# Side-chain chemistry in a minibinder for integration host factor subunit beta

The starting design was an 87-residue helical minibinder, modelled against integration host factor subunit beta from Ignavibacteriota.

Target sequence: MRISSEPSYVKKNVCETSNSKSIYRDQQRETDATDDTESVAQRFDVLQLCSLMTKSDVIDRVAEGTGLTKLETEAVINGFLKTIVDALAESDSIELRGFGTFRVKERAPRTGRNPKTGKIVEIDVQYVPHFKMSREVRKHIDEMIKTLNKE

Starting design: HITYEDIARMAERILNKVFAMPGVITPGERAHLEFRLSKLKEAARNGDRRGVGQNLEWSLFLLAMNKELKKQKEELLEVYKKFLRIQ

Structure prediction before any mutation:
Amino acid sequence: MRISSEPSYVKKNVCETSNSKSIYRDQQRETDATDDTESVAQRFDVLQLCSLMTKSDVIDRVAEGTGLTKLETEAVINGFLKTIVDALAESDSIELRGFGTFRVKERAPRTGRNPKTGKIVEIDVQYVPHFKMSREVRKHIDEMIKTLNKE
Amino acid sequence: HITYEDIARMAERILNKVFAMPGVITPGERAHLEFRLSKLKEAARNGDRRGVGQNLEWSLFLLAMNKELKKQKEELLEVYKKFLRIQ
């Protein structure tokens, strides 16, 4: 087994501002700002405190940590994700021992009301994927955050 | 006081307890933990603070995934705290 690269910790604080969809959209802006340099720098400082790892970033880290090429790593990661999706689509559960469990929860058919028209509508059965991380990994994450914040 | 090599020795003693427990870890888990211990010792000899930290964090994660290793994980966490205090 080849594991070579180490992760880099740039910031340790929990991002309190948000993990909202609007932040995702703002983080994709690519145009140069014509704003005051000081105002732009203040906005970028806030965004840097709240970082987001993408699938591409995960692929890069795993490739560095394993010694696989990025192409090989992407294929393995996509295979892992597809296996989960396919199993859940067949109503199977996936237990990754020590990490967590993927499963599908069923929401019964129900009636509701269209908020715009007030009319009764039928809402069909829904199958909702769910992941529950193991207690031990949740505890580990909590302990590491607390340890790094204190030290 | 405490050096990176002291940290590596403390971690090694804890992991040797894990390696001595029959049937607690798979051969693959053992191989991975042995790899992390080897890299930890190498980083410690080279004064590579980032390498020491990263291999301790990997070892902590691997122990955290196994309920039978809770005690050893707690011991290794204390070693990690000592490492963080090294300037």
């Amino acid at each position: 087994m080849r594991i070579s690269s180490e992760p880099s910790y740039v910031k340790k604080n929990v991002c309190e501002t948000s993990n909202s969809k609007s932040i995702y959209r703002d983080q994709q802006r690519e145009t140069d700002a014509t704003d005051d340099t000081e105002s732009v720098a203040q906005r970028f400082d806030v965004l840097q405190l709240c970082s987001l790892m993408t699938k591409s970033d995960v692929i890069d880290r795993v490739a560095e940590g394993t010694g696989l090429t990025k192409l090989e790593t992407e294929a393995v990661i996509n295979g892992f994700l597809k296996t989960i999706v396919d199993a859940l689509a067949e109503s199977d559960s996936i237990e990754l021992r020590g990490f967590g469990t993927f499963r599908v929860k069923e929401r019964a058919p129900r009636t509701g009301r269209n908020p715009k028209t007030g009319k009764i509508v039928e809402i069909d059965v829904q199958y909702v994927p769910h992941f529950k991380m193991s207690r031990e990994v949740r505890k580990h994450i909590d302990e590491m955050i607390k340890t790094l914040n204190k030290e | 006081h405490i050096t990176y090599e002291d940290i590596a020795r403390m971690a090694e003693r804890i992991l040797n307890k894990v390696f001595a427990m029959p049937g607690v870890i798979t051969p693959g888990e053992r191989a991975h933990l042995e790899f992390r211990l080897s890299k930890l010792k190498e980083a410690a000899r080279n004064g590579d603070r980032r390498g020491v930290g990263q291999n301790l964090e990997w070892s902590l994660f691997l122990l955290a995934m196994n309920k039978e290793l809770k005690k050893q994980k707690e011991e290794l966490l204390e070693v990690y705290k000592k490492f963080l205090r090294i300037q």

The binder sat with its third and fourth helices against the target. On helix 3, A64 rested on target H140 and M65 on target G98, while K67 in the following loop met target E136. On helix 4, Y80, K81 and L84 together covered target M144, T147, L148 and E151. Binder K73 hydrogen-bonded to target H140 and formed a salt bridge with target E143, and binder R85 paired with target E151.

All structures and binding outcomes described here came from computational prediction, with none measured in the laboratory. Each candidate was compared with the parent sequence, meaning the best design up to that point. Mutations always refer to the binder.

## Candidate 1: L60A+L84Y

Binder L60 grazed target H140 and M144, and binder L84 lay against target L148 and E151. The pair was predicted to be very harmful and was dropped. No reliable pose emerged. Alanine may have left a gap, or tyrosine may have crowded its neighbors, but the two effects could not be separated.

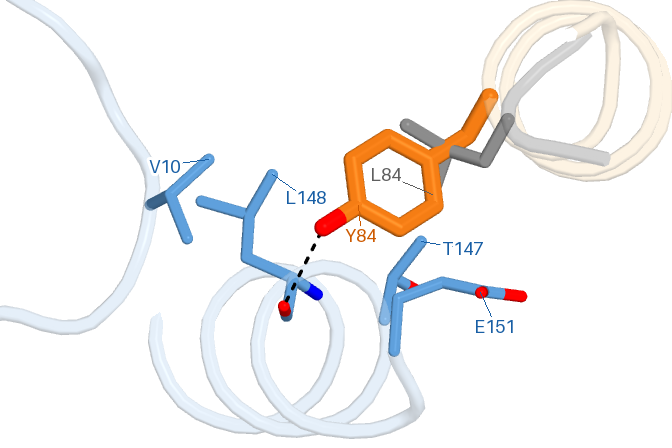
L84Y beside target V10, T147, L148 and E151, with the old side chain gray, the new one orange and target residues blue. The close-ups each come from a single predicted structure, whose polar contacts are dashed; the text counts only contacts that most of the models share.

## Candidate 2: L60H+L77I

Both leucines lay near target M144, with binder L60 also brushing target H140 and binder L77 brushing target E143 and T147. The predicted effect was strongly negative, so the parent sequence stayed. The binder could not be placed with confidence. Histidine adds polarity and isoleucine branches close to the backbone, and either might have disturbed this largely nonpolar patch.

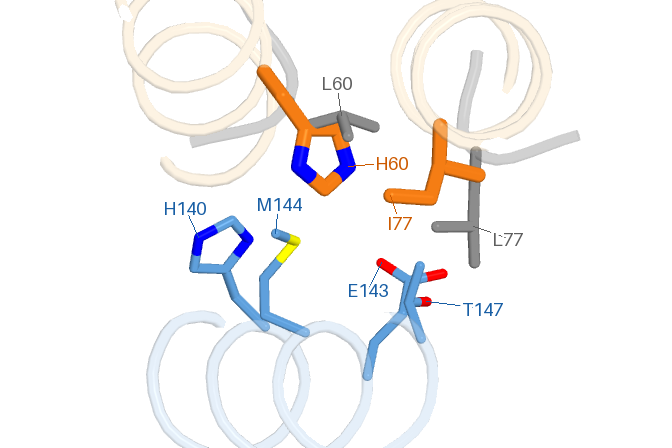
L60H+L77I with target H140, E143, M144 and T147.

## Candidate 3: F61L

Binder F61, on helix 3, made only light contact with target H140. Leucine was predicted to be harmless but offered no clear gain, and it was not adopted. It brushed the same histidine, suggesting that an aromatic ring was dispensable here.

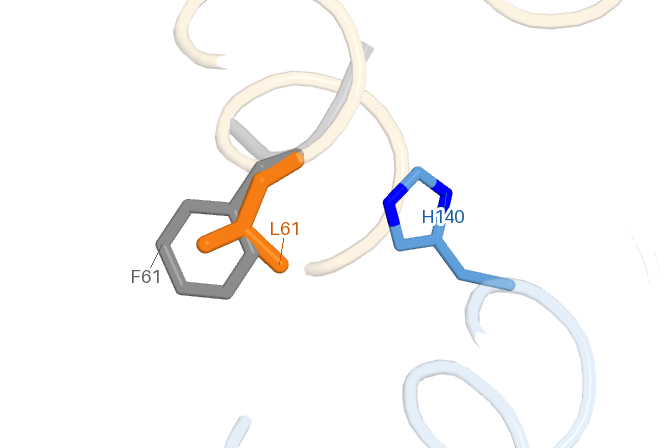
F61L next to target H140.

## Candidate 4: F35Y

On helix 2, binder F35 had no consistent partner on the target. The predicted effect was neutral, and the parent sequence was retained. Tyrosine found no lasting contact either, so its hydroxyl probably had little to act on.

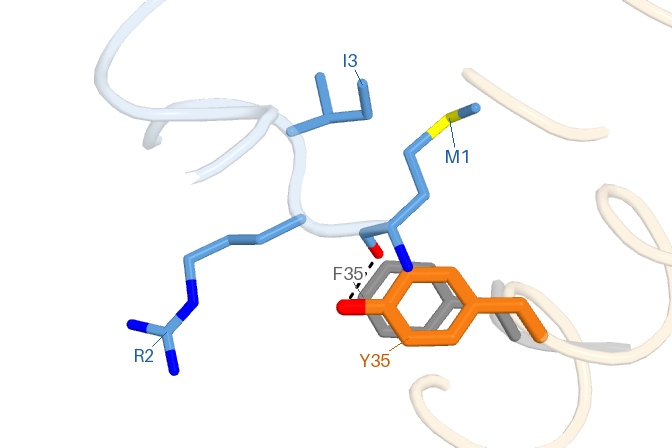
F35Y with target M1, R2 and I3.

## Candidate 5: Q54M+L60E

These mutations both lay on helix 3, where binder Q54 made no regular target contact and binder L60 skimmed target H140 and M144. Together they were predicted to be severely harmful and were discarded. The complex had no dependable pose. A charge beside the target's methionine could have been costly, although Q54M may also have contributed.

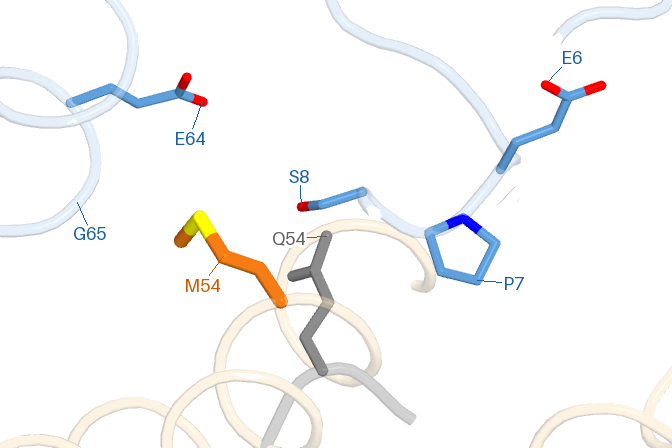
Q54M with target E6, P7, S8, E64 and G65.

## Candidate 6: F35Y+K70R

Binder F35 lacked a stable contact, while binder K70, on helix 4, sat near the like-charged target K139. The combination was predicted to be harmless, with no advantage, and was not kept. Tyrosine packed against target I3, but binder K81 lost its contact with target T147. Arginine lay near target R135, so any repulsion had probably just moved.

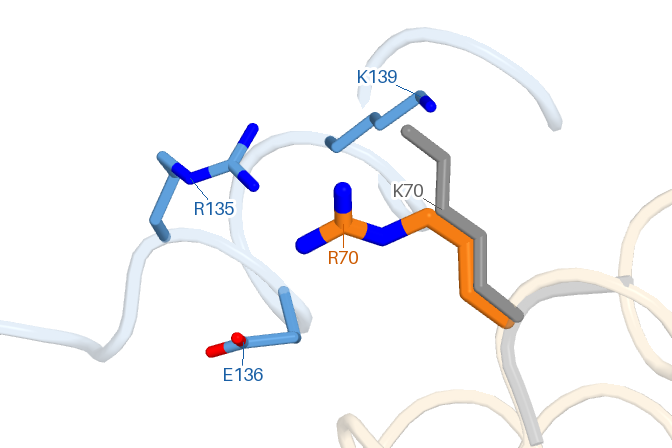
K70R near target R135, E136 and K139.

## Candidate 7: H32L+Y80K

Binder H32, on helix 2, had no persistent target contact, whereas binder Y80 spread across target M144, T147 and L148. A large negative effect was predicted, and neither mutation was carried forward. No trustworthy pose was found. Replacing a broad ring with a charged chain on that hydrophobic surface was a plausible cause, but H32L could not be cleared.

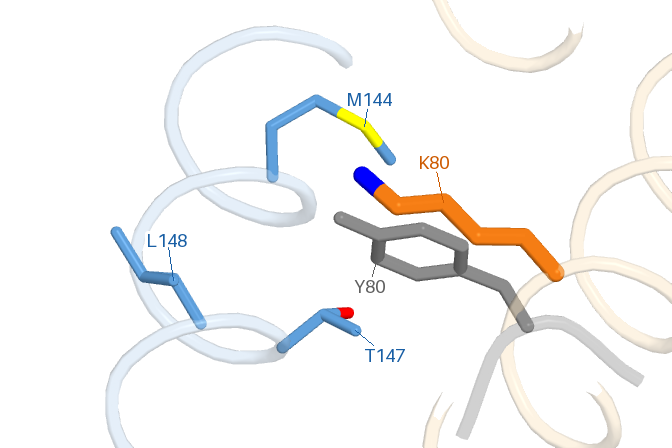
Y80K with target M144, T147 and L148.

## Candidate 8: R36Y

Binder R36, also on helix 2, did not consistently reach the target. Tyrosine was predicted to be very harmful, and arginine remained. The binding pose became uncertain, a result the contacts did not explain.

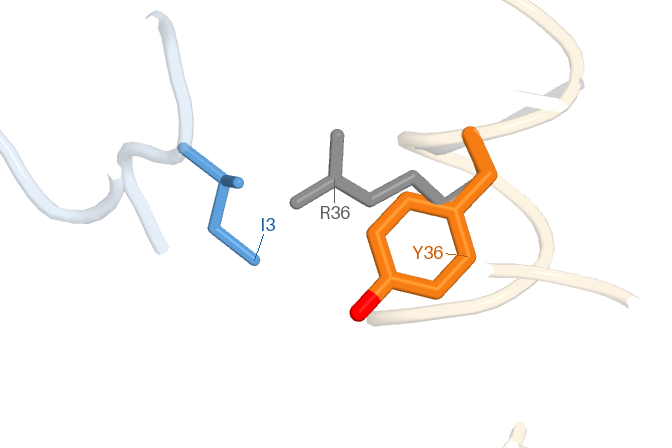
R36Y overlaid on the parent's pose, with target I3.

## Candidate 9: A64I

The small binder residue A64 sat directly against target H140. For isoleucine the predicted effect was strongly negative, and the mutation was rejected. There was no convincing pose to inspect, but a branched side chain may not have fitted where a methyl group already met the target.

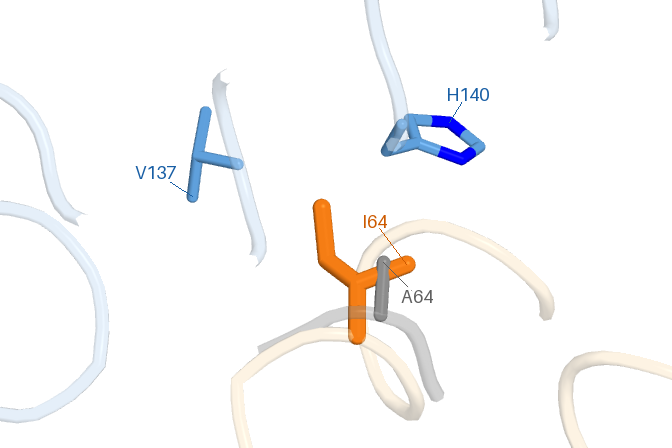
A64I beside target V137 and H140.

## Candidate 10: N55Y+F61L

On helix 3, binder N55 had no regular target partner and binder F61 lightly touched target H140. This pair was predicted to be helpful and became the parent sequence. L61 now grazed target V137 as well as H140, while Y55 still made no lasting contact. F61L alone had been neutral, so the gain presumably required the tyrosine, by itself or in combination. The contacts did not show how.

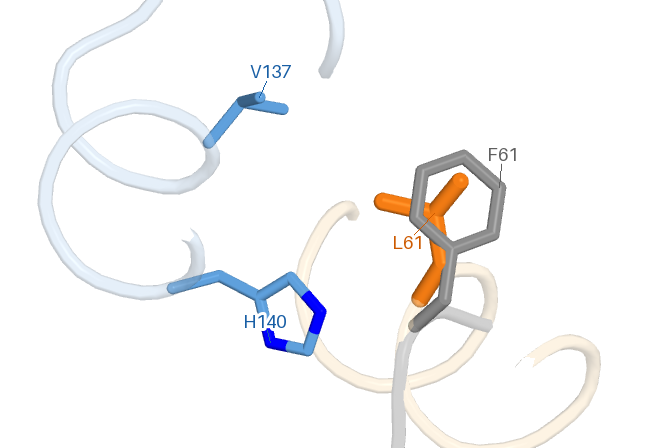
F61L with target V137 and H140.

## Candidate 11: L61K

Binder L61 lay at the edge of target V137 and H140. Lysine was predicted to be highly harmful, so leucine stayed. The model gave no reliable pose. Phenylalanine and leucine had both been tolerated, suggesting that this position needed to be nonpolar and could not shelter a charge.

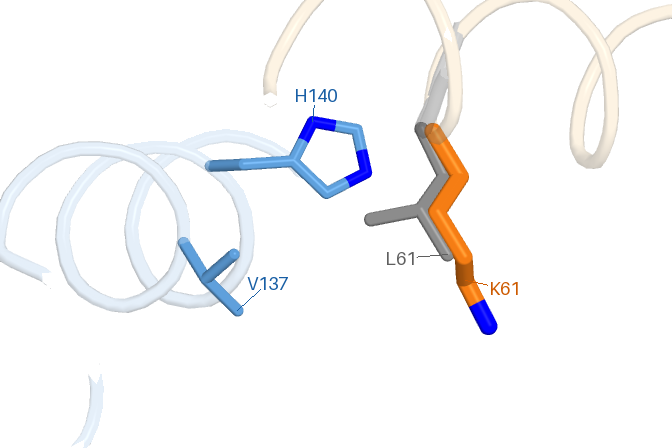
L61K overlaid on the parent's pose, with target V137 and H140.

## Candidate 12: F35Y

In the parent sequence carrying N55Y+F61L, binder F35 still had no steady hold on the target. Tyrosine was again predicted to be harmless and was left out. It skimmed target G65, T66 and G67, apparently too lightly to matter.

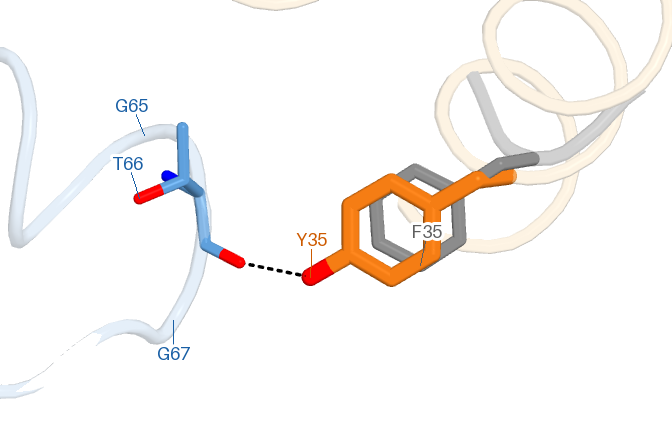
F35Y near target G65, T66 and G67.

## Candidate 13: A64W

Here the largest amino acid replaced binder A64, which nestled against target H140. The predicted effect was severely negative, and alanine was retained. As with isoleucine, no credible pose resulted. Both findings suggested that helix 3 approached the target too closely here to accommodate bulk.

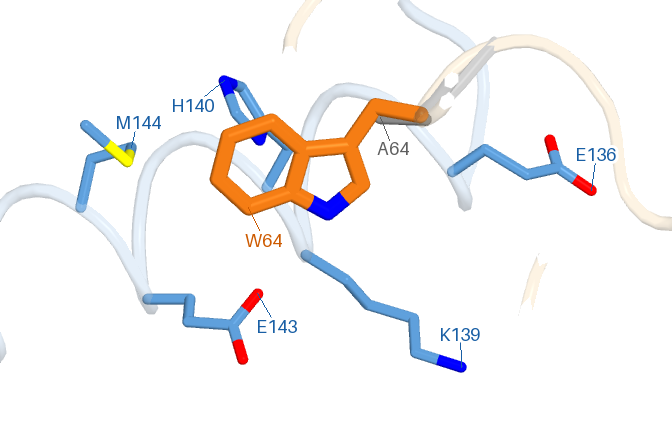
A64W overlaid on the parent's pose, with target E136, K139, H140, E143 and M144.

## Candidate 14: R36L

Binder R36 remained without a consistent target contact. Leucine was predicted to be helpful and joined the parent sequence. L36 itself only brushed target G65, but its neighbors engaged: binder H32 hydrogen-bonded to the backbone of target G65, and binder F35 packed against target G65 and T66.

A compact, uncharged side chain may have let helix 2 settle onto this surface. Since tyrosine had been very harmful in an earlier parent, removing the charge was probably not enough, and shape likely mattered too.

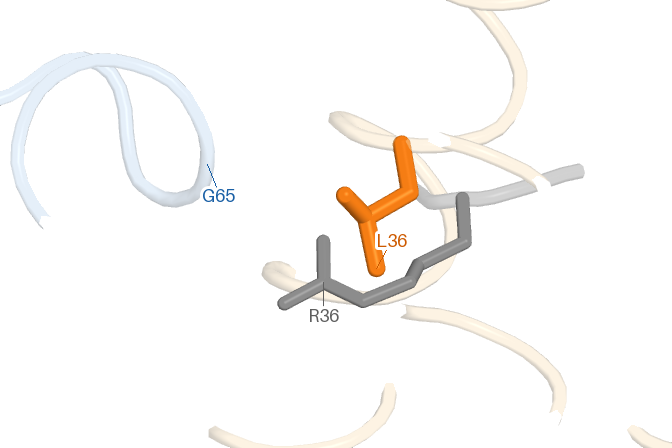
R36L beside target G65.

## Candidate 15: L60Q

By this stage binder L60 was packed against target M144. A negative effect was predicted for glutamine, and it was not kept. Q60 made only glancing contact with target H140 and M144, suggesting that a polar amide was a poorer partner for methionine. That agreed with the earlier alanine, histidine and glutamate candidates, though each of those had carried a second mutation.

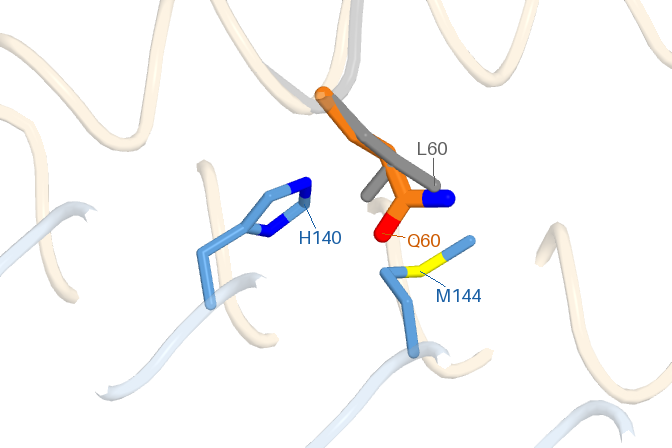
L60Q with target H140 and M144.

## Candidate 16: Q54F

Binder Q54 now lightly touched target S8, Y9 and R61. The predicted effect of phenylalanine was positive, and the mutation was carried forward. F54 lay against target E64 and G65. Glycine leaves the backbone exposed, and a flat ring could plausibly cover it better than a flexible polar chain. The earlier Q54M offered no fair comparison, because it had come with L60E.

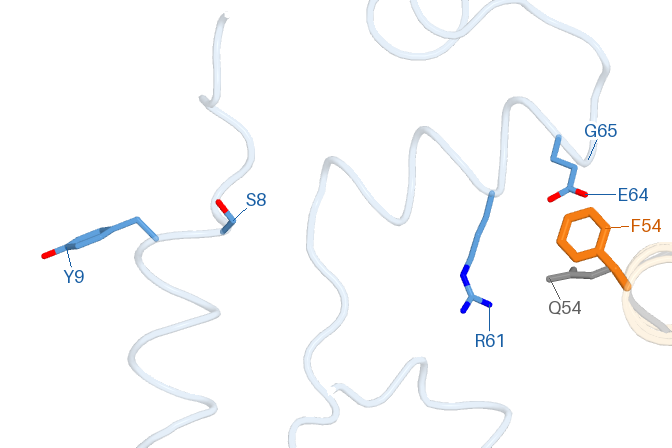
Q54F with target S8, Y9, R61, E64 and G65.

## Candidate 17: M65Y

Binder M65, at the end of helix 3, nestled among target G98, F99 and V137. Tyrosine was predicted to be harmful, so the parent sequence stood. It touched the same residues, leaving the loss unexplained by contacts alone. Flexible methionine may have fitted this nonpolar site better than a rigid ring bearing a hydroxyl.

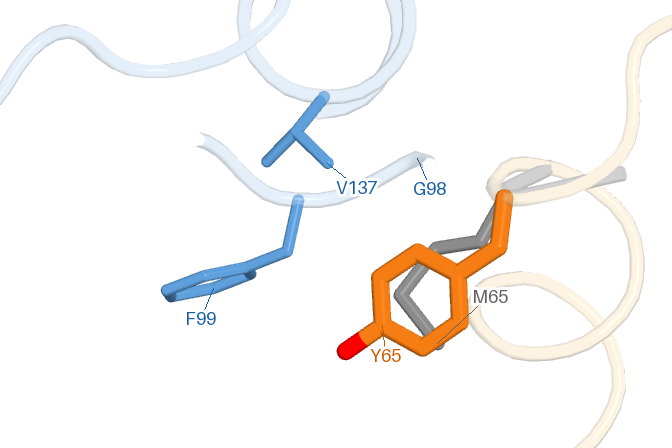
M65Y among target G98, F99 and V137.

## Candidate 18: L61Q

Binder L61 rested against target H140. With glutamine the predicted effect was negative, and leucine was preserved. Q61 still met target H140, and binder W58 gained contact with target T66, but binder M65 lost target V137. Together with the lysine result, this suggested that polarity here unsettled the surrounding hydrophobic packing.

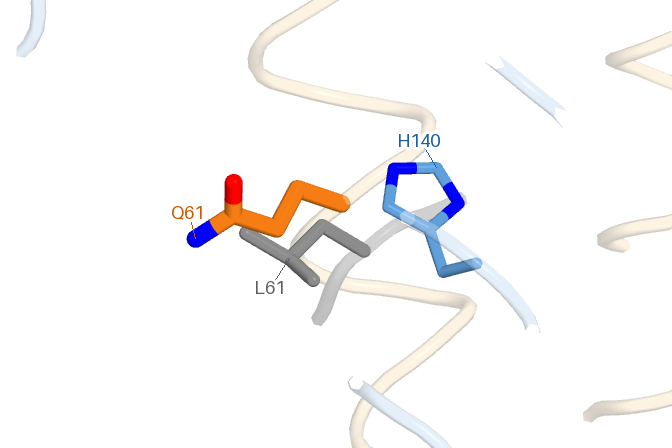
L61Q against target H140.

## Candidate 19: H32F

Binder H32 hydrogen-bonded to the backbone of target G65 and leaned on target T66. Phenylalanine was predicted to be very harmful and was rejected. Its ring still met target T66 but could not form the hydrogen bond, and binder F35 lost its packing on target G65 and G67. The histidine had probably held helix 2 in position. The earlier H32L did not test this idea, since it came with Y80K and before that bond had appeared.

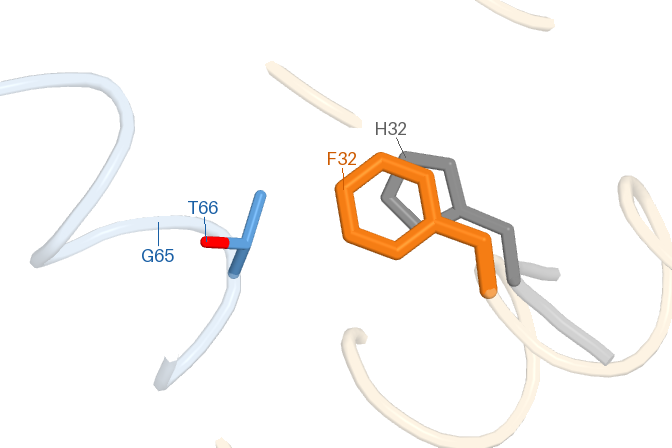
H32F with target G65 and T66.

## The resulting design

The best design overall was candidate 16, carrying R36L+Q54F+N55Y+F61L. It was predicted to be a large improvement on the start, and its interface was modelled with confidence.

Final design: HITYEDIARMAERILNKVFAMPGVITPGERAHLEFLLSKLKEAARNGDRRGVGFYLEWSLLLLAMNKELKKQKEELLEVYKKFLRIQ

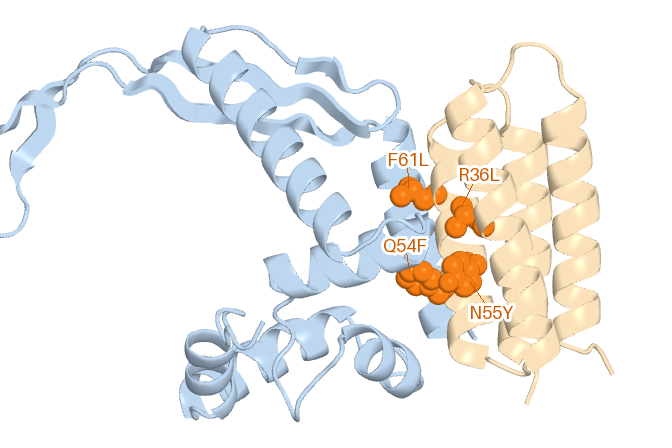
The whole final complex, with the target pale blue, the binder pale orange and side chains that differ from the start shown as orange spheres.

## What the predictions favored for this target

The predictions favored a close hydrophobic fit along helix 3. Binder L60 suited target M144, a nonpolar residue at binder position 61 suited target H140, and binder M65 fitted target G98, F99 and V137. Binder position 64 was best left as alanine against target H140. On helix 4, Y80 and L84 covered the surface around target L148, although neither was mutated in isolation.

Around target E64 to G67, the predictions favored rings lying against the surface, supplied by binder F35, F54 and W58, together with a backbone hydrogen bond from binder H32. Leucine was the preferred neighbor at binder position 36. Binder Y55 belonged to a favorable pair but had no clear interface role.

Salt bridges completed the modelled interface: binder R50 with target E64, binder E57 with target R43, binder K67 with target E136, binder K73 with target E143, and binder R85 with target E151. Their individual value was untested, and binder K70 remained close to the like-charged target K139.

On the binder, the predictions argued against bulk at position 64, polar or charged side chains at 60 and 61, tyrosine at 36 or 65, and giving up the hydrogen bond at 32.